# Nanobody mutations at a mixed polar and apolar site on HypD

A surface that mixes charged and hydrophobic groups poses a double problem: a binder must cover the apolar parts while compensating any polar group that it strips of water. The site considered here, on the hydrogenase maturation factor HypD of Rhodobacter capsulatus, is such a surface. All structures and outcomes below are computed, so each change in binding is a prediction rather than a measurement.

Target sequence: MKFASEFRDPALAKGLLAEIARLADQIGATAEKPVHIMEICGGHTHSIFRYGLDKLIHPGIEFIHGPGCPVCVLPRARVDECIEIAGRPEVIFCTFGDAMRVPGSKLSLMQAKAAGADIRMVYSPLDALELARRNPGREVVFFGLGFETTTPSTALAIQQAAREGLANFSVFCNHITVPEPIRALLDDPYMRLDGFIGPGHVSMVIGIHPYDFIAEDYGKPLVVAGFEPTDLLQSVLMVLRQISQGRAAIENQYARVVPEHGNRVSLAAIADVYERRPSFEWRGLGEIDASGLRIRAAYRAHDAEEKFGVGYAGQRAAVEEAEGCACGAVMTGRMKPVACAQFGKGCTPEMPLGALMVSSEGACAAYWQYGGARAAE

Starting nanobody: QVQLQESGGGLVQPGGSLRLSCAASGFKFSDYGMSWVRQAPGEGREWVSSISYRGSKTYYADSVKGRFTIARDNVKNTLYLLMDSLKSDDTAVYYCAKDFYSTWEGLFDYWGQGTQVTVSS

Computed backbone of the complex, before any changes:
Amino acid sequence: MKFASEFRDPALAKGLLAEIARLADQIGATAEKPVHIMEICGGHTHSIFRYGLDKLIHPGIEFIHGPGCPVCVLPRARVDECIEIAGRPEVIFCTFGDAMRVPGSKLSLMQAKAAGADIRMVYSPLDALELARRNPGREVVFFGLGFETTTPSTALAIQQAAREGLANFSVFCNHITVPEPIRALLDDPYMRLDGFIGPGHVSMVIGIHPYDFIAEDYGKPLVVAGFEPTDLLQSVLMVLRQISQGRAAIENQYARVVPEHGNRVSLAAIADVYERRPSFEWRGLGEIDASGLRIRAAYRAHDAEEKFGVGYAGQRAAVEEAEGCACGAVMTGRMKPVACAQFGKGCTPEMPLGALMVSSEGACAAYWQYGGARAAE
Amino acid sequence: QVQLQESGGGLVQPGGSLRLSCAASGFKFSDYGMSWVRQAPGEGREWVSSISYRGSKTYYADSVKGRFTIARDNVKNTLYLLMDSLKSDDTAVYYCAKDFYSTWEGLFDYWGQGTQVTVSS
């Protein structure tokens, strides 16, 4: 069997699959009435598909792909605000590459670059900090995008710029946190989630205890998992064991890497630089309380929203969905991509209407690749 | 705007008791862990006690175990510290601190102004 030869320990993998099947049958899980397990981050989604775990596992277990893609949840209004800043002749606008193709109201950042805006692809906030040092006559702005995995490095760059007195470096902060959208999903009556595979990389930063509310308030188990096939299988088994016992707890299968209390240095940098916004817009999920980060007043000189009077520091216009785009319904699981009227017609990887067609981790892009929509040719 | 306002400090004799309160506003109090931290004159800040968002888990520094009790009222959005058997070493400014997350991680994103506790004969 092809997949057995790719496992580090094939005998262990077979044993775990057998025990998962036994517990799934004991719980009464079937293809018609499955146990829904959400893997929160894209690294777990990748591992599941790479090793075919979705095909090897008991048919009564269904994986639900979670919101662990910061590009996928980037609002159109935030793209428009990036373009407003980047359009200023004094600005060098620095961004991660995968954010450049996300559609705004009229343009993406890539299209704005083609139209003459000085937009540069960087691989870290330190690259942008170095650009600010080399270009004292320019305003260097870094687009702060991502969850807690990336939030600390942006915070360290802000702290360093402040320490150096580097007045021409600022951040347009779009950093977000993991626990809050999970709470929003659990409050949605149309989302039926029985358990979670917790993120590995975010949990290295925040530890496991920020997830406690999932077990305590919602009665759902969560297991923080490693990325090897046997890590994932063991974590699924741990979730099923909790369900079969009528228990809900936060367990750490990845304790060899994930410290219980996270990375104290990274967390201290987050607390020093950021505060929570009262509310923050998520593409496809709406406004989620306390889910976004803003730069504290102590670092105001490095806050691009304050410096340029845009975003939440300016007046925000309502940004409507593109005509016929159903991204919100797809992102919340109310509609499959193939049921969208624009799928394969007005919305393609070459001409995306929404963020879900841009990222390879997006539902529309995955369906384009697997669903055979182009097979009509 | 997040606000934390401590009260209930004062002058007390050794062996005495005090009840500190911290009124919270500007955030959903019941979503976050809360802590008491104290600072004696000329010293750094010292963690005293913490309580999880539901109040189901409490933590104490060794120096105060058995003498202090942390509590919260999620209806009134108030954090408490009941201090018994006070010693002169307990003299400090006591701060209310909000955790960034739902349980104590030692990651405090907001602090109150503090309330003075003085234990002297």

Numbering is sequential along each chain, and every mutation belongs to the binder. At the start, its CDR2 faces the acidic target residues D212, E216 and D217, its CDR1 reaches target R183 and R276, and its CDR3 lies across the more hydrophobic surface. Each mutant is made from and compared with the incumbent, the best design so far.

1. E105M+L107P gives a predicted gain and becomes the incumbent. In CDR3, E105 forms a hydrogen bond with target H261 and both a salt bridge and a backbone hydrogen bond with R264, whereas methionine only grazes R264. Proline keeps the leucine's contacts with target L267 and A271 and may stiffen the loop, although neither mutation can be credited separately.

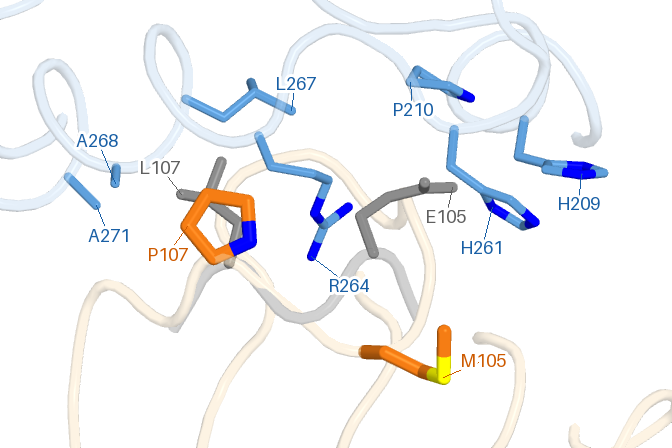
E105M+L107P near target H261, R264, L267 and A271, with old side chains gray, new ones orange and target residues blue. The close-ups each come from a single predicted structure, whose polar contacts are dashed; the discussion ignores those that don't recur across predictions.

2. F100Y scores far below the incumbent. This CDR3 phenylalanine nestles among target I270, A271, R276 and L293. Tyrosine retains the backbone hydrogen bond to R276 but loses the packing against R276 and L293, and some CDR1 and CDR2 contacts also lapse. The recess probably cannot accommodate the added hydroxyl.

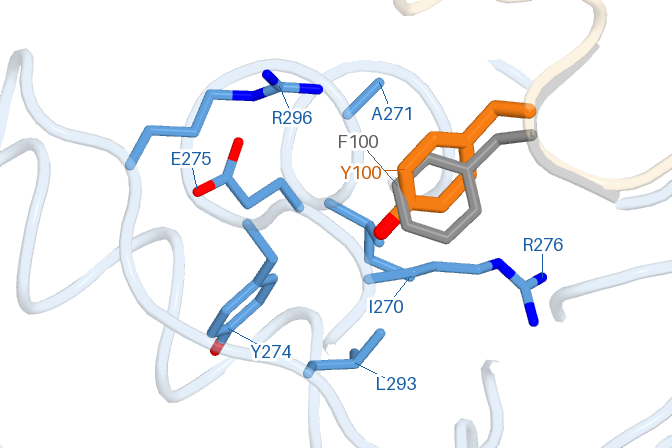
F100Y among target I270, A271, R276 and L293.

3. K98R+D99E+M105E leaves predicted binding essentially unchanged and is not kept. Within CDR3, K98 lies near the like charge of target R276, while R98 has no stable contact, nor does either residue at 99. E105 regains its salt bridge with target R264, but binder Y53 loses its hydrogen bonds to E216 and D217, so the effects may cancel.

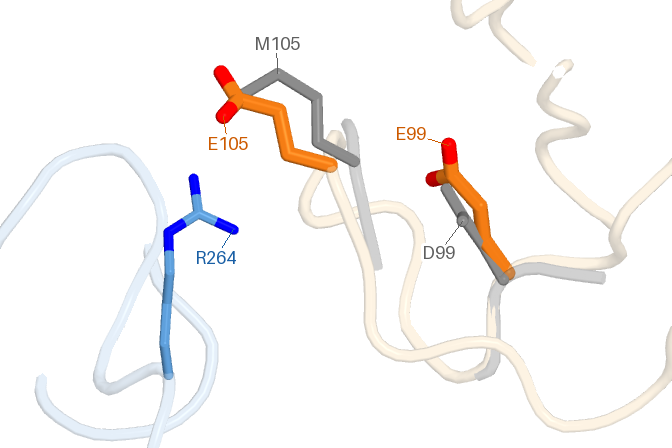
D99E and M105E with target R264.

4. With Y101W+M105E, predicted binding is weaker. Y101 of CDR3 hydrogen-bonds to target E148 and lies against T177, I206, P210 and L267. Tryptophan loses that bond and the T177 and P210 contacts, while E105 recovers its bonds to target H261 and R264. A poorer fit of the indole is plausible, but the glutamate may share the responsibility.

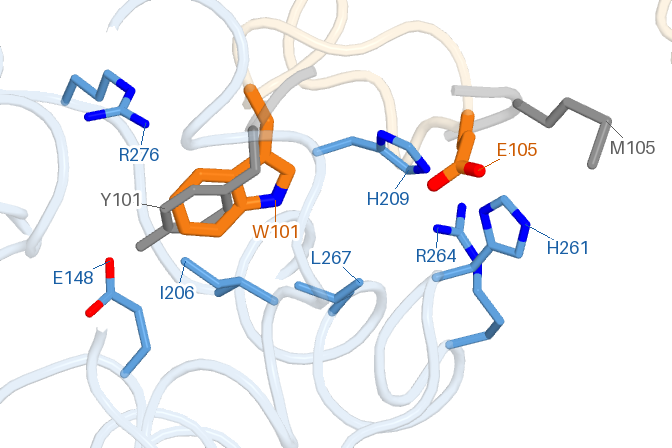
Y101W+M105E near target E148, I206, H261 and R264.

5. S56G+M105E probably scores below the incumbent. Glycine removes the faint contact between S56 of CDR2 and target E216, and residue 105 trades a brush with target R264 for packing against H261. These small differences offer no clear explanation.

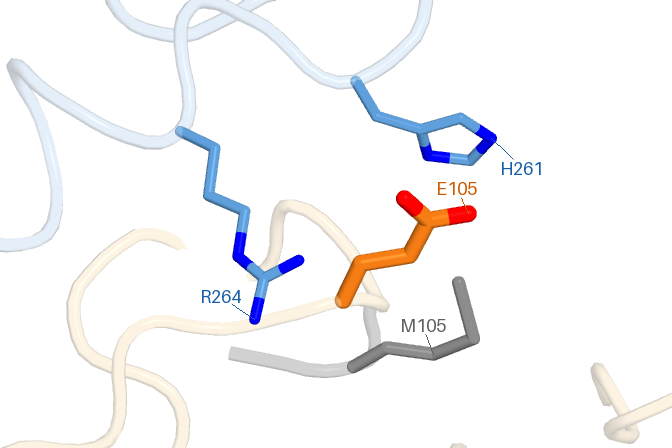
M105E beside target H261 and R264.

6. M105Y strengthens predicted binding and is carried forward. Where methionine scarcely reaches target R264, tyrosine rests against H209 and H261. As the only mutation, it accounts for the gain, probably because its broad, flat ring suits the two imidazoles better than a flexible chain does.

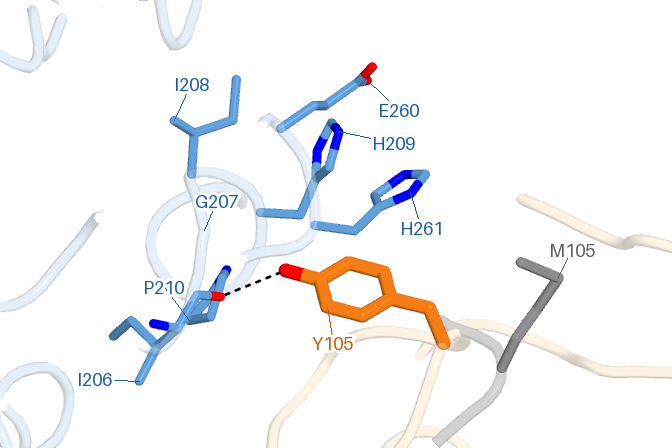
M105Y beside target H209 and H261.

7. Y59W+Y105E brings a predicted loss. Neither residue at CDR2 position 59 engages the target steadily. Glutamate hydrogen-bonds to target H261 and, through its backbone, to R264, but gives up H209, and binder K57 loses its salt bridge with target D212. The new polar bonds appear not to replace the ring, though W59 could also act indirectly.

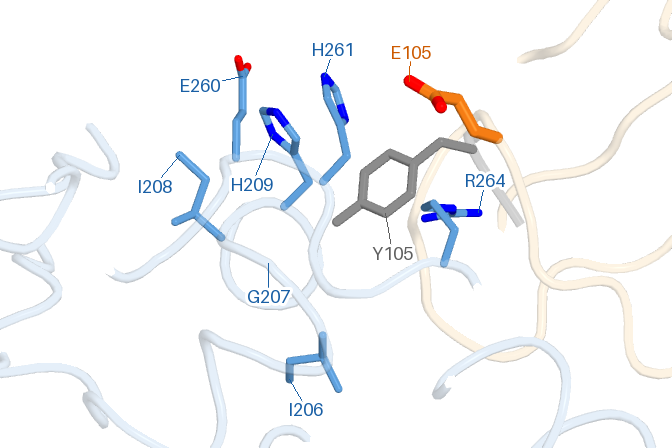
Y105E near target H209, H261 and R264.

8. Y105E+G106N scores below the incumbent. Here glutamate loses both target histidines and finds no lasting partner. Next to it in CDR3, asparagine skims target R264 and L267, where glycine has no steady contact. Losing the ring is a likely cost, and replacing glycine may also strain the loop.

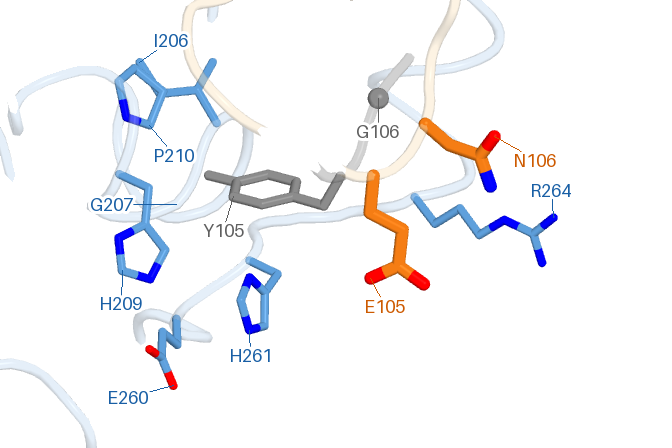
Y105E+G106N near target H209, H261 and R264.

9. For F100I+Y105E, the predicted loss is large. Isoleucine still meets target I270 and A271 and keeps the backbone bond to R276, but no longer packs against R276 or L293, suggesting that hydrophobicity without the phenyl shape is insufficient. Glutamate also leaves both target histidines, so the two costs cannot be separated.

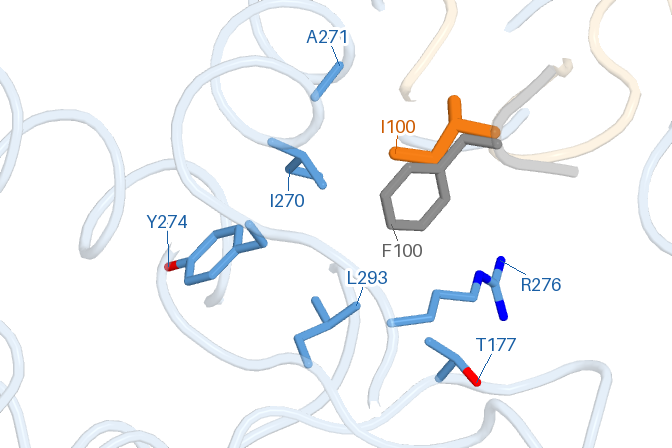
F100I among target I270, A271, R276 and L293.

10. W47V+S52N scores above the incumbent and replaces it. Framework position 47 has no persistent target contact before or after. In CDR2, N52 comes just within reach of target E216, which S52 does not, and E216 gains a hydrogen bond from binder S56 while losing its salt bridge with K57. The loop may settle more favorably, but the contacts do not establish why, or which mutation matters.

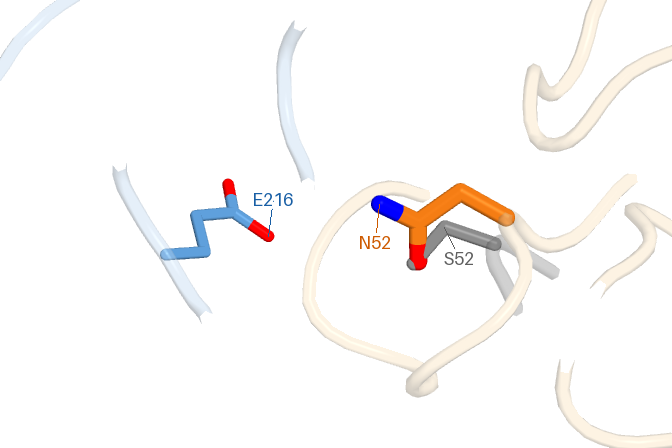
S52N beside target E216.

11. S56N scores level with the incumbent, which stays. Both serine and asparagine hydrogen-bond to target E216, so either small polar side chain seems adequate, even though binder Y53 loses its own bond to that residue.

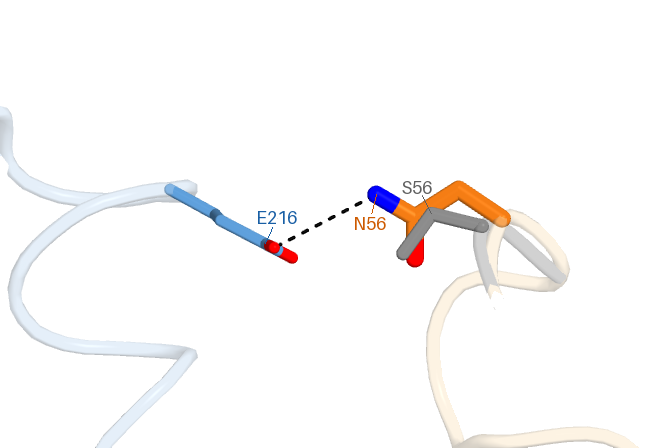
S56N beside target E216.

12. V47W+N52S+W104E makes predicted binding much weaker. The first two mutations undo the gain of mutant 10, and the S56 bond to target E216 disappears. In CDR3, a tryptophan lying against target H209 gives way to a carboxylate near D212, and binder T103 also loses H209. Charge repulsion and lost packing probably add to the cost of the reversions.

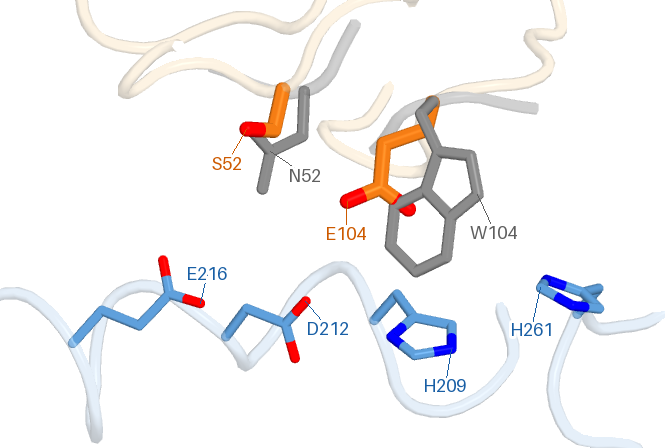
W104E and N52S near target H209, D212 and E216.

13. V47W+N52S+Y105L falls far below the incumbent. Leucine keeps contact with target H261 and adds a backbone hydrogen bond to R264 but misses H209, while binder D31 loses its salt bridge with target R183. An aliphatic chain seems unable to span both histidines, although the reversions obscure its share of the loss.

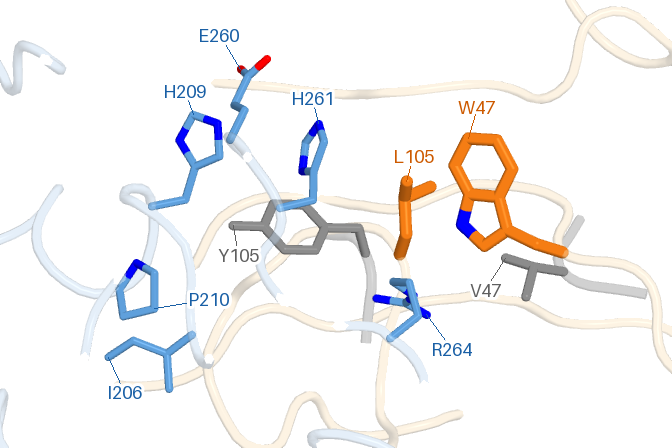
Y105L and V47W, with target H209, H261 and R264.

14. Y32Q+F100W+D109R produces a large predicted loss. In the incumbent, Y32 of CDR1 and F100 both lean on target R276, and the backbone of D109 in CDR3 bonds to target R296. The mutant cannot be placed reliably, so its contacts are unknown. Crowding by tryptophan and a positive charge near the target arginines are only possible causes.

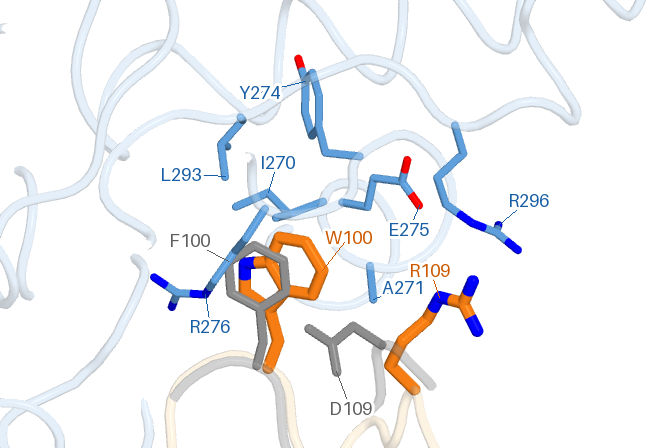
F100W and D109R, with target I270, R276, L293 and R296.

The best design overall is mutant 10. It carries W47V+S52N+E105Y+L107P relative to the start, its predicted binding is far stronger, and its interface is modelled with confidence.

Final sequence: QVQLQESGGGLVQPGGSLRLSCAASGFKFSDYGMSWVRQAPGEGREVVSSINYRGSKTYYADSVKGRFTIARDNVKNTLYLLMDSLKSDDTAVYYCAKDFYSTWYGPFDYWGQGTQVTVSS

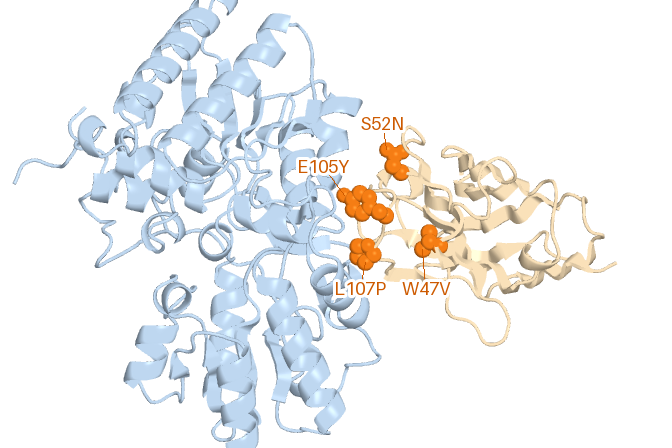
The final complex, with HypD pale blue, the nanobody pale orange and side chains that differ from the start as orange spheres.

The predictions favor an aromatic CDR3 with a particular ring at each position: F100 among target I270, A271, R276 and L293; Y101 covering I206 and P210 while bonding to E148; W104 against H209; and Y105 across H209 and H261. Single mutations support the choices at 100 and 105, whereas those at 101 and 104 rest on combinations. P107, against target L267 and A271, and the V47 and N52 pair are likewise favored only as parts of joint changes.

Around this core, the favored binder offers hydrogen-bond donors and positive charge, through Y53, R54 and serine or asparagine at 56, to target E216 and D217, and pairs D31 with target R183. The predictions argue against altering the phenyl ring at 100, enlarging 101, placing an acid at 104 near target D212, or exchanging the ring at 105 for a charged or aliphatic chain, even one that adds hydrogen bonds.